Engineer: We have a nanobody against a Pseudoalteromonas transglycosylase SLT domain-containing protein.

The target is: MKMLIHILLLKLSFSSVANDQVLKFVEDNCSTNSVDTLLVVKIITHESKAYYKGKPQPWPWTLNVNGKGYWFDSYQEALIKANSALKNKVSKLGIGLGQIEWKFHKHRFDGGLAQALKPKENIKVVCSILNEGRKAGIENSFELAAYYHRPIRDQIAFDYAEKVFK

The starting design is: QVQLVESGGGLVQPGGSLRLSCAASGFIFGIAIMGWYRQAPGKQRELVARFTLGGSTNYADSVKGRFTISGDNAKNTVYLQMNSLKPEDTAVYYCNALVPPQSASGDAVDYWGQGTQVTVSS

This is the structural model for those sequences.
């Protein structure tokens, strides 16, 4: 009885502890009350998805370079790669937990890529982007997820939102 | 369904003025980056004026000081005020909405209006 319950609690605790720690981190760094922080966790999990035992989890040192994903062990390794990609003028560069598209959002980061790769700063901008969607009249979390991918109300955006909530 | 409907084109004498309007629907207007392009016969479509990602404006060198882009978010409308018009401004003027992705998992999408003819002739 205790061993079987302990094994179940370890599986739940491992998943629960990871989710609780990520949720707390998001709560501490998302400065708006109009955005559901659980939604932010779901988005960064889907966007930066590092697979561990077949389960996606958020990873702060994740890049997308022209559609190819990179997961680094450290901030510095990710920053070196991001700077190289920018120097080479790649057409698509996704940054960190939110996979923020650099080309369209770099103006949000006065400190450049170095700021954007910091987990706290990345989350602040993810939350700010979602809050802008709320202010533009997007009422529910499903549509706000769709907006994060593609701010057009179409099946592509809705397919993304379904994956976020899966 | 996304729609961009231009209006305000027409025939005008050199030195005259026109104001183009573009009424937008079917997307969240405040997040789209609006702009004006033009295409003269036999030429490629070229930028005239657009908003930048930081909220500033960008103009083609040939129109700086004469043309002004502006917007009215309450009416979901973008304008192009065209002053001191020249024969070389004769073209079809197109409204463009660039809808950027937030994440790199998405793609930017361009929407185009049908165009409105501007003719500057004596």
């Amino acid at each position: 009885m205790k061993m079987l319950i302990h094994i179940l609690l370890l599986k739940l605790s491992f998943s629960s502890v990871a989710n609780d720690q990520v949720l707390k981190f998001v709560e501490d760094n998302c400065s708006t009350n109009s955005v559901d922080t659980l939604l932010v966790v779901k988005i960064i999990t889907h966007e930066s998805k590092a697979y561990y035992k077949g389960k996606p989890q958020p990873w702060p040192w994740t890049l997308n370079v022209n559609g190819k994903g990179y997961w680094f062990d450290s901030y510095q390794e990710a920053l070196i790669k991001a700077n190289s990609a920018l120097k080479n003028k790649v057409s698509k560069l996704g940054i960190g937990l939110g996979q923020i598209e650099w080309k369209f959002h770099k103006h949000r980061f006065d400190g450049g890529l170095a700021q954007a790769l910091k987990p706290k700063e990345n989350i602040k901008v993810v939350c700010s982007i979602l809050n802008e969607g709320r202010k533009a009249g997007i009422e529910n979390s499903f549509e706000l997820a769709a907006y994060y991918h593609r701010p057009i109300r179409d099946q592509i955006a809705f397919d993304y939102a379904e994956k976020v909530f899966k | 369904q996304v729609q961009l409907v231009e209006s305000g084109g027409g025939l005008v004498q050199p030195g005259g003025s026109l104001r183009l309007s573009c009424a937008a629907s079917g997307f969240i207007f405040g997040i789209a980056i609006m702009g004006w392009y033009r295409q003269a016969p036999g030429k490629q479509r070229e930028l005239v004026a657009r908003f930048t990602l930081g909220g500033s404006t960008n103009y083609a060198d040939s129109v700086k000081g004469r043309f002004t882009i502006s917007g009215d978010n309450a009416k979901n409308t973008v304008y192009l005020q065209m002053n001191s018009l020249k024969p070389e401004d004769t073209a079809v003027y197109y409204c463009n909405a660039l809808v950027p992705p937030q994440s790199a998992s998405g793609d930017a999408v361009d929407y185009w209006g049908q165009g409105t003819q501007v003719t500057v002739s004596s």

How does it sit?

Analyst: Numbering sequentially along each chain, binder CDR3 makes most of the contacts. Its residues 102 to 107 form polar bonds with target residues including E47, K92 and Y148, while flanking residues lean on target F104 and I152. CDR2 also reaches target F104, and CDR1 lies by target I138, Y147 and P151. Nothing here is measured: structures are computed, and each effect is called from a model's assessment of the interface.

Engineer: Is predicted binding stronger or weaker with L53→A?

Analyst: Stronger, so this candidate becomes the incumbent. In CDR2, alanine still touches target F104, as leucine does, and binder I33 and L98 now join it. The smaller side chain may let that ring settle against more of the binder.

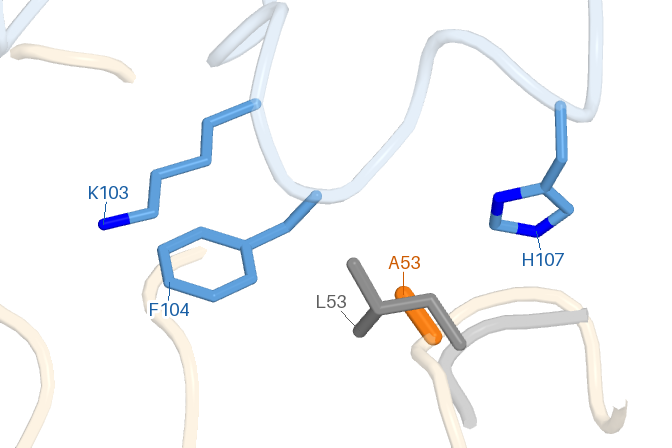
L53→A near target F104 and H107, with the old side chain gray, the new one orange and target residues blue. Throughout, dashed lines are the polar contacts of just the one model drawn; the text goes by what most predictions agree on, which may be fewer bonds.

Engineer: With P101→E/S105→N in CDR3, would the binder hold on more firmly?

Analyst: No, less firmly in the model. The new glutamate forms a salt bridge with target K92 but sits near the target's own E101, and the proline's backbone hydrogen bond to target H105 disappears. Asparagine keeps serine's bond to target E47 and trades target H149 for N64. Charge repulsion could contribute, though the mutations aren't separated.

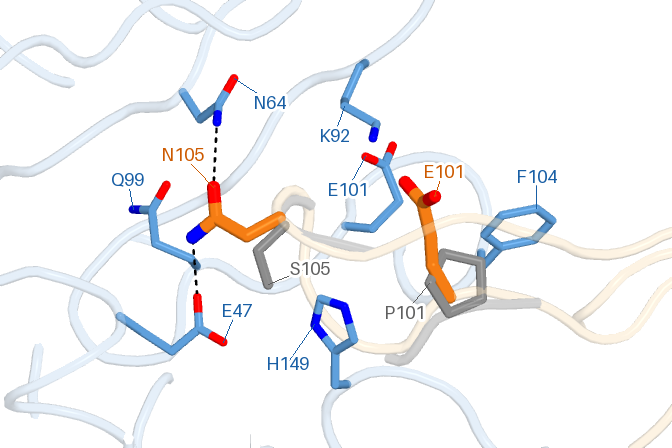
P101→E/S105→N among target E47, N64, K92 and E101.

Engineer: How does binding shift with A53→L/Q102→E/V109→A?

Analyst: The prediction shifts far downward. No reliable pose emerges, so there are no new contacts to read. The incumbent's Q102 lies against target I129, Y147 and Y148, where a charge may be costly to bury. But the candidate also restores the less favored leucine and trims the peripheral V109, so the cause stays open.

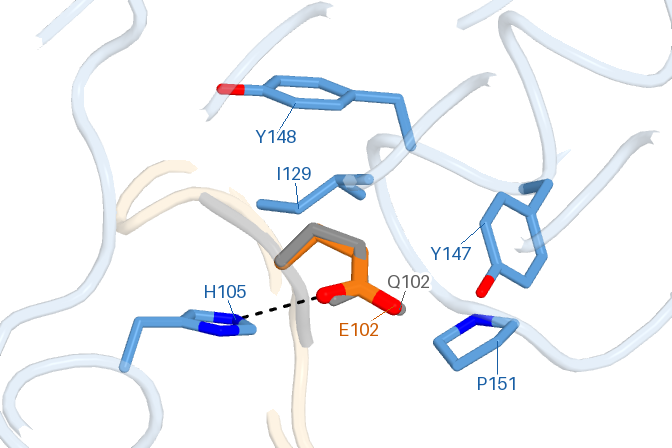
Q102→E with target H105, I129, Y147 and Y148.

Engineer: Stronger or weaker for V99→L/Y111→F?

Analyst: Stronger, by prediction, and both CDR3 mutations carry forward. Leucine keeps valine's contact with target P151 but loses I152, while phenylalanine rests on target I152 just as tyrosine does. Nonpolar side chains suit this patch, but the contacts don't explain the gain.

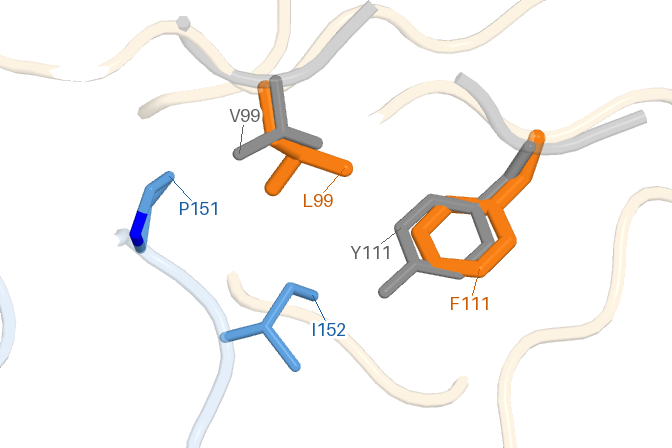
V99→L/Y111→F beside target P151 and I152.

Engineer: Would I31→S/T52→D/Q102→S give a firmer hold?

Analyst: No, the modelled hold is about the same, and the incumbent stays. Binder residue 31 keeps target Y147 but loses P151, and residue 52 makes no lasting contact either way. At binder 102, serine gives up glutamine's hydrogen bond to target H105 and its contact with Y147, but bonds to the Y148 backbone.

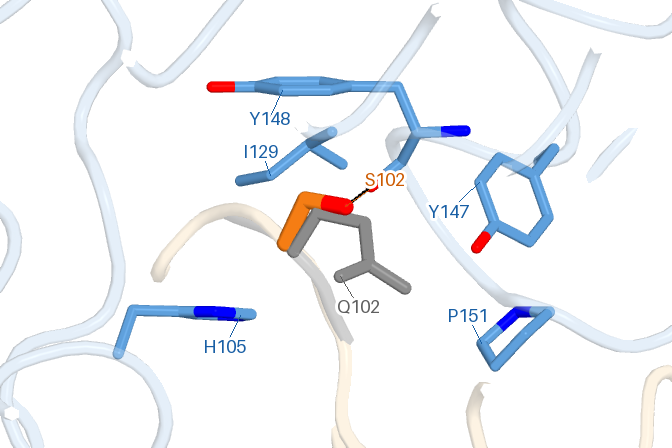
Q102→S near target H105, I129 and Y148.

Engineer: Does Q102→S alone shift binding?

Analyst: It isn't predicted to, so the incumbent keeps glutamine. Serine preserves the backbone pairing with target E101 and Y148. Its added bond to Y148, plus one from binder P101 to target H105, may offset the glutamine's lost contacts and binder S103's lost backbone bond to target Y148.

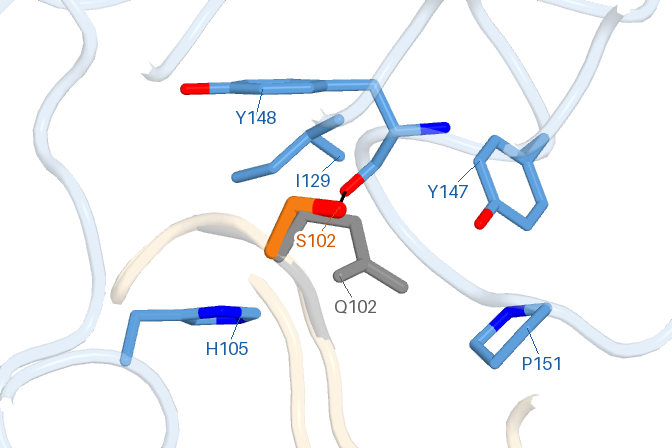
Q102→S with target I129, Y147 and Y148.

Engineer: Is P101→Q stronger or weaker?

Analyst: Neither; it computes as about equal and isn't kept. Glutamine retains proline's contact with target F104 and adds a hydrogen bond to target E101. Proline seems dispensable here, which fits the idea that charge hurt the earlier glutamate candidate.

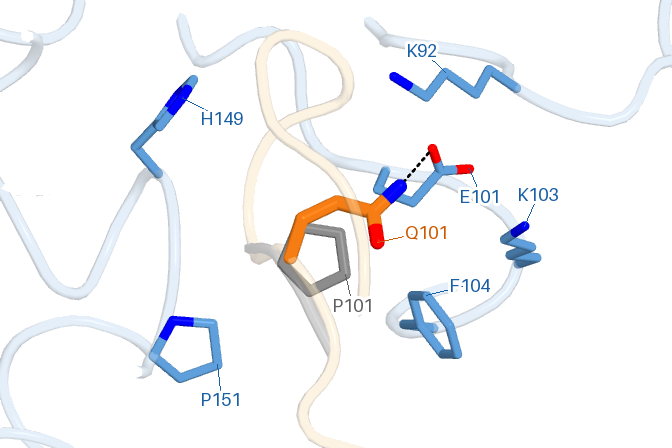
P101→Q beside target E101 and F104.

Engineer: Would the binder grip more firmly with I31→V/P100→G/S103→D?

Analyst: No, a looser grip is expected. Valine loses target P151, and glycine only grazes target F104, where proline packs. Aspartate bonds to target H149 but replaces serine's hydrogen bond to target E47 with a nearby like charge, and binder S105 loses its E47 bond too. Repulsion and a more flexible loop are both plausible costs.

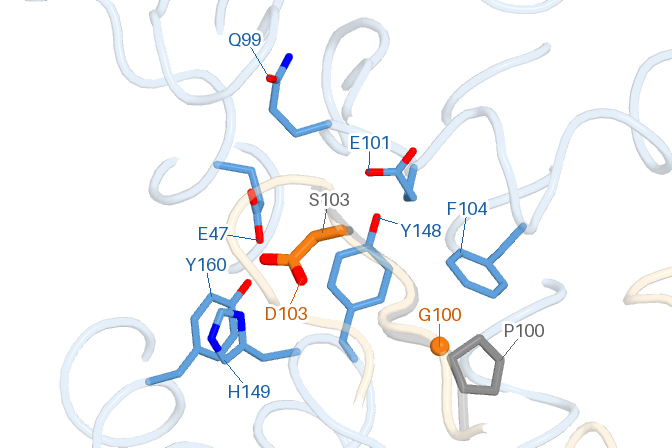
S103→D and P100→G near target E47, F104 and H149.

Engineer: Which way does I28→F/I31→S/Q102→S move binding?

Analyst: Upward in the prediction, making this the incumbent. In CDR1, I28 touches only target I138, whereas phenylalanine also reaches Y147, P151, I152 and R153 and pairs its backbone with P151. Binder S31 hydrogen-bonds to target Y147, binder F27 gains target I152, and S102 bonds as it does when introduced alone. Both serines appear in earlier neutral candidates, which points toward the broad aromatic contact, but I28→F isn't tested alone, so the gain belongs to the trio.

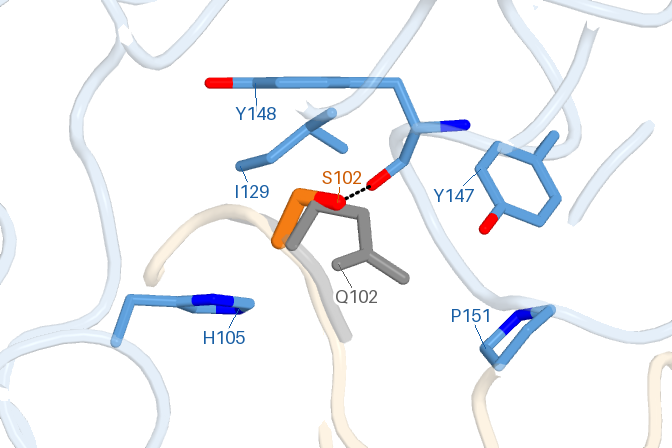
Q102→S among target H105, I129, Y147 and Y148.

Engineer: Stronger or weaker with F28→N/G54→D/S103→A?

Analyst: Much weaker, as modelled. Asparagine touches target A136 and bonds to Y147 but gives up the ring's other contacts. Aspartate in CDR2 comes to rest on target H107, and alanine lacks the hydroxyl that bonds to target E47. Either the lost packing or the lost bond could matter.

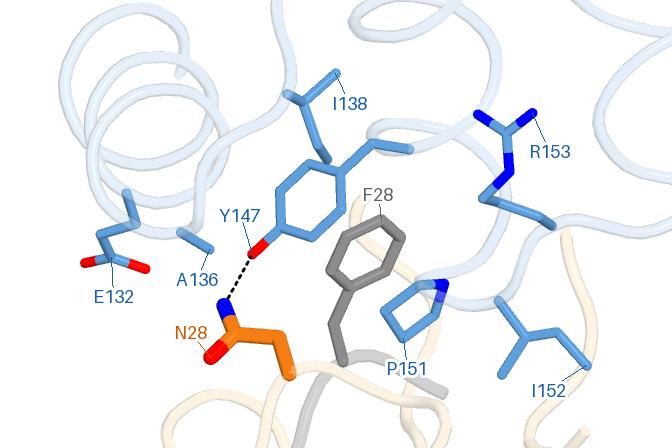
F28→N near target A136, I138, Y147 and P151.

Engineer: Would A53→I/G106→E hold the target more firmly?

Analyst: No, far less firmly by prediction. Isoleucine keeps target F104 and adds H107. Glutamate forms a salt bridge with target R150, but glycine's backbone bond to target K92 goes, as does binder S105's bond to target E47. Added bulk at either position may disturb the fit.

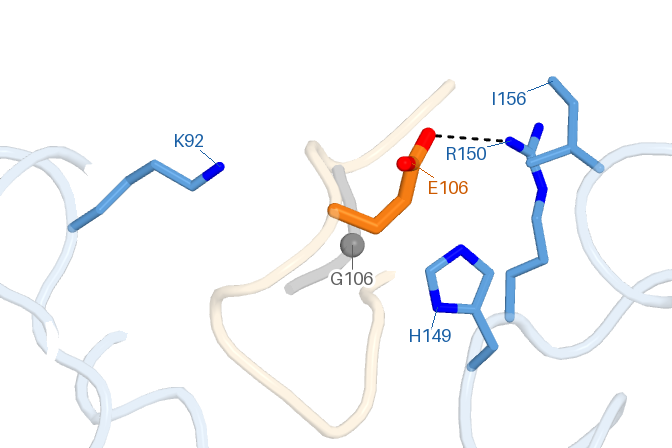
G106→E with target K92, H149 and R150.

Engineer: What shift comes with P100→L?

Analyst: A large predicted drop. Leucine still touches target F104, yet binder F27 and F28 lose target I152, and binder S31 loses its bond to target Y147. Proline's rigid ring may shape CDR3 so that CDR1 also seats well.

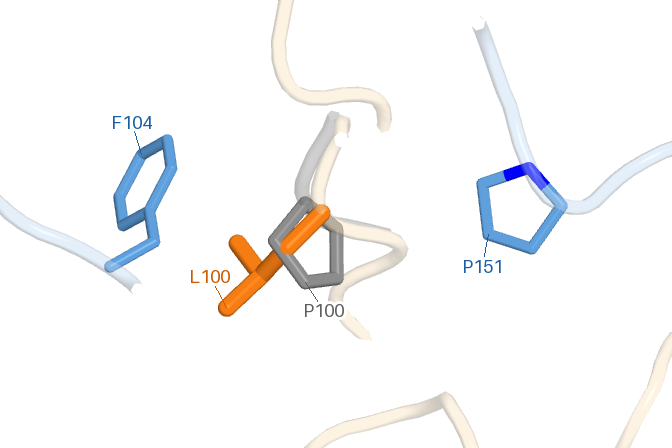
P100→L beside target F104 and P151.

Engineer: Is S102→I stronger or weaker?

Analyst: Far weaker in the model. Isoleucine adds contact with target Y147 but loses both the side-chain and backbone hydrogen bonds to target Y148. Binder F27 and F28 also leave target I152. Despite its hydrophobic neighbors, this position appears to need a polar group.

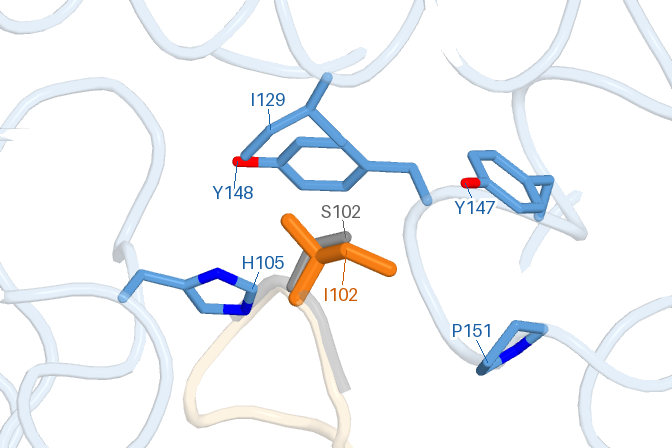
S102→I among target I129, Y147 and Y148.

Engineer: Would L98→Y/V109→N tighten the hold?

Analyst: No, it is expected to loosen greatly. Tyrosine loses leucine's contact with target F104, and residue 109 stays marginal. The pose shifts, and CDR1 loses its contacts with target I152 and its bond to Y147. The larger ring may not fit, though it isn't tested separately.

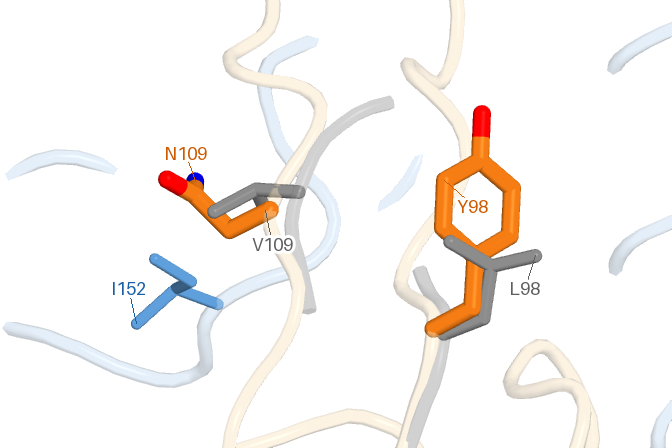
V109→N and L98→Y with target I152, the old binder laid onto the new pose.

Engineer: How does binding respond to F27→E/G106→D?

Analyst: The computed shift is steeply downward. Glutamate meets target R153 in place of I152, and binder F28 loses target I138, Y147 and its backbone bond to P151. Aspartate, like the earlier glutamate at 106, trades target K92 for a salt bridge with R150. In neither candidate does that bridge appear to make up for the losses.

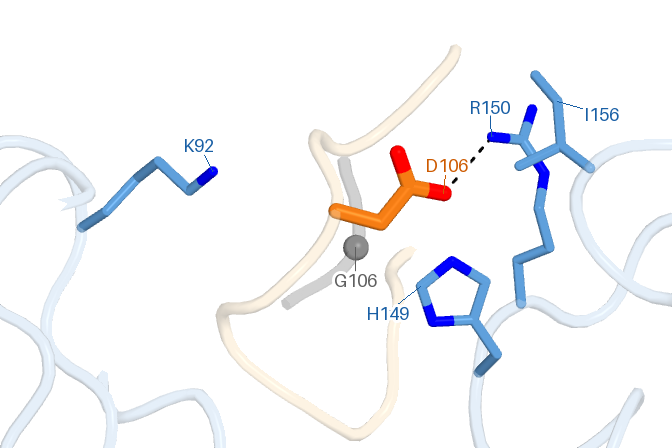
G106→D near target K92, H149 and R150.

Engineer: Stronger or weaker for S102→L?

Analyst: Much weaker, the model says. Leucine packs against target I129, Y147 and Y148 and gains a backbone bond to H105, but like isoleucine it loses the hydrogen bonds to Y148. Since glutamine is tolerated, polarity probably matters more than size alone.

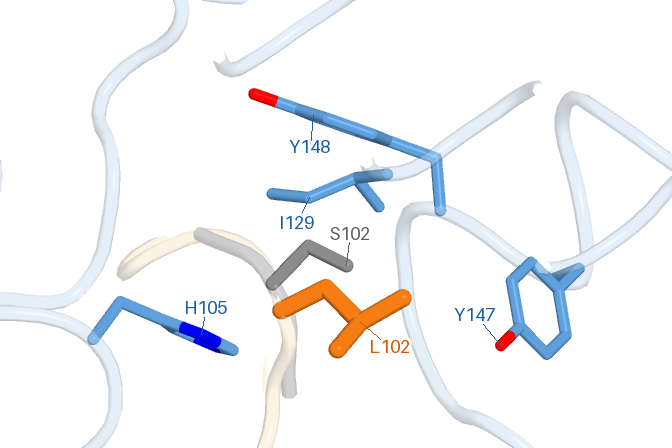
S102→L with target H105, I129, Y147 and Y148.

Engineer: Would G26→L/P100→I/D107→T make the binder hold more firmly?

Analyst: No, the predicted hold is far weaker. Leucine in CDR1 finds no lasting partner, and threonine loses aspartate's salt bridge with target K92. Isoleucine keeps target F104, but CDR1 contacts slip, much as with P100→L. The cost can't be divided among the three.

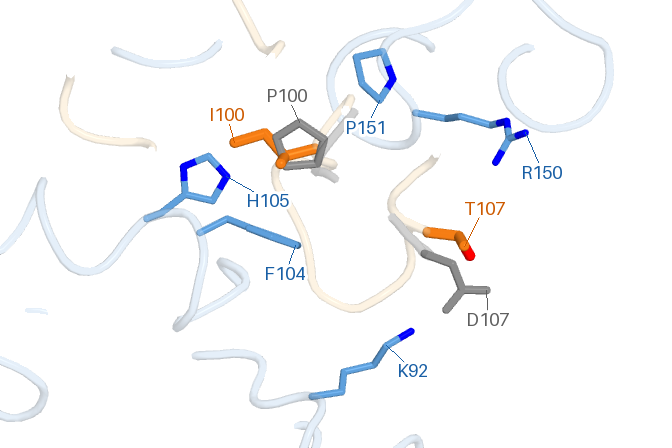
P100→I and D107→T near target K92, F104 and R150.

Engineer: Which design comes out best overall?

Analyst: The incumbent, carrying I28→F/I31→S/L53→A/V99→L/Q102→S/Y111→F. It is predicted to bind far better than the start, with a confidently modelled interface.

Its sequence is: QVQLVESGGGLVQPGGSLRLSCAASGFFFGSAIMGWYRQAPGKQRELVARFTAGGSTNYADSVKGRFTISGDNAKNTVYLQMNSLKPEDTAVYYCNALLPPSSASGDAVDFWGQGTQVTVSS

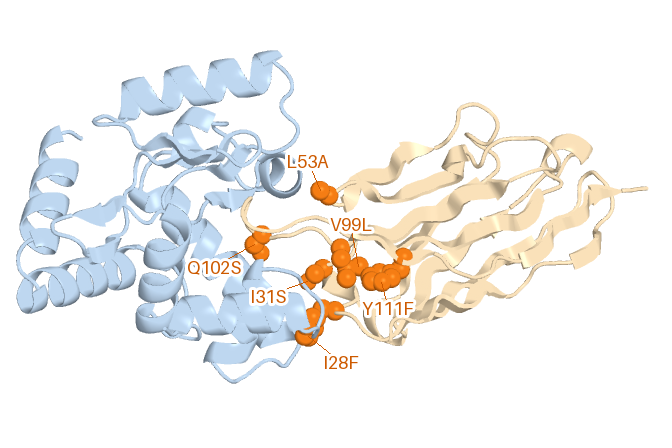
The final complex, with the target pale blue, the binder pale orange and side chains that differ from the start as orange spheres.

Engineer: So what does this target want from a binder?

Analyst: The predictions favor a polar CDR3 center flanked by nonpolar packing. At binder 102 they favor an uncharged polar side chain, serine or glutamine, with the backbone paired to target E101 and Y148. The best design also keeps binder S103 and S105 bonded to target E47, and binder G106 and D107 to target K92, though those positions are only varied in combinations.

Around target F104, the model prefers a small alanine at binder 53 and proline at 100, supported by binder I33 and L98. Across the target patch from I138 to I152, it favors a combination of binder F27, F28, L99 and F111, with S31 bonding to target Y147.

The predictions argue against bulky aliphatic residues at binder 102 and against replacing P100. Less conclusively, they disfavor acids at binder 101, 102, 103 and 106, even where a new salt bridge forms.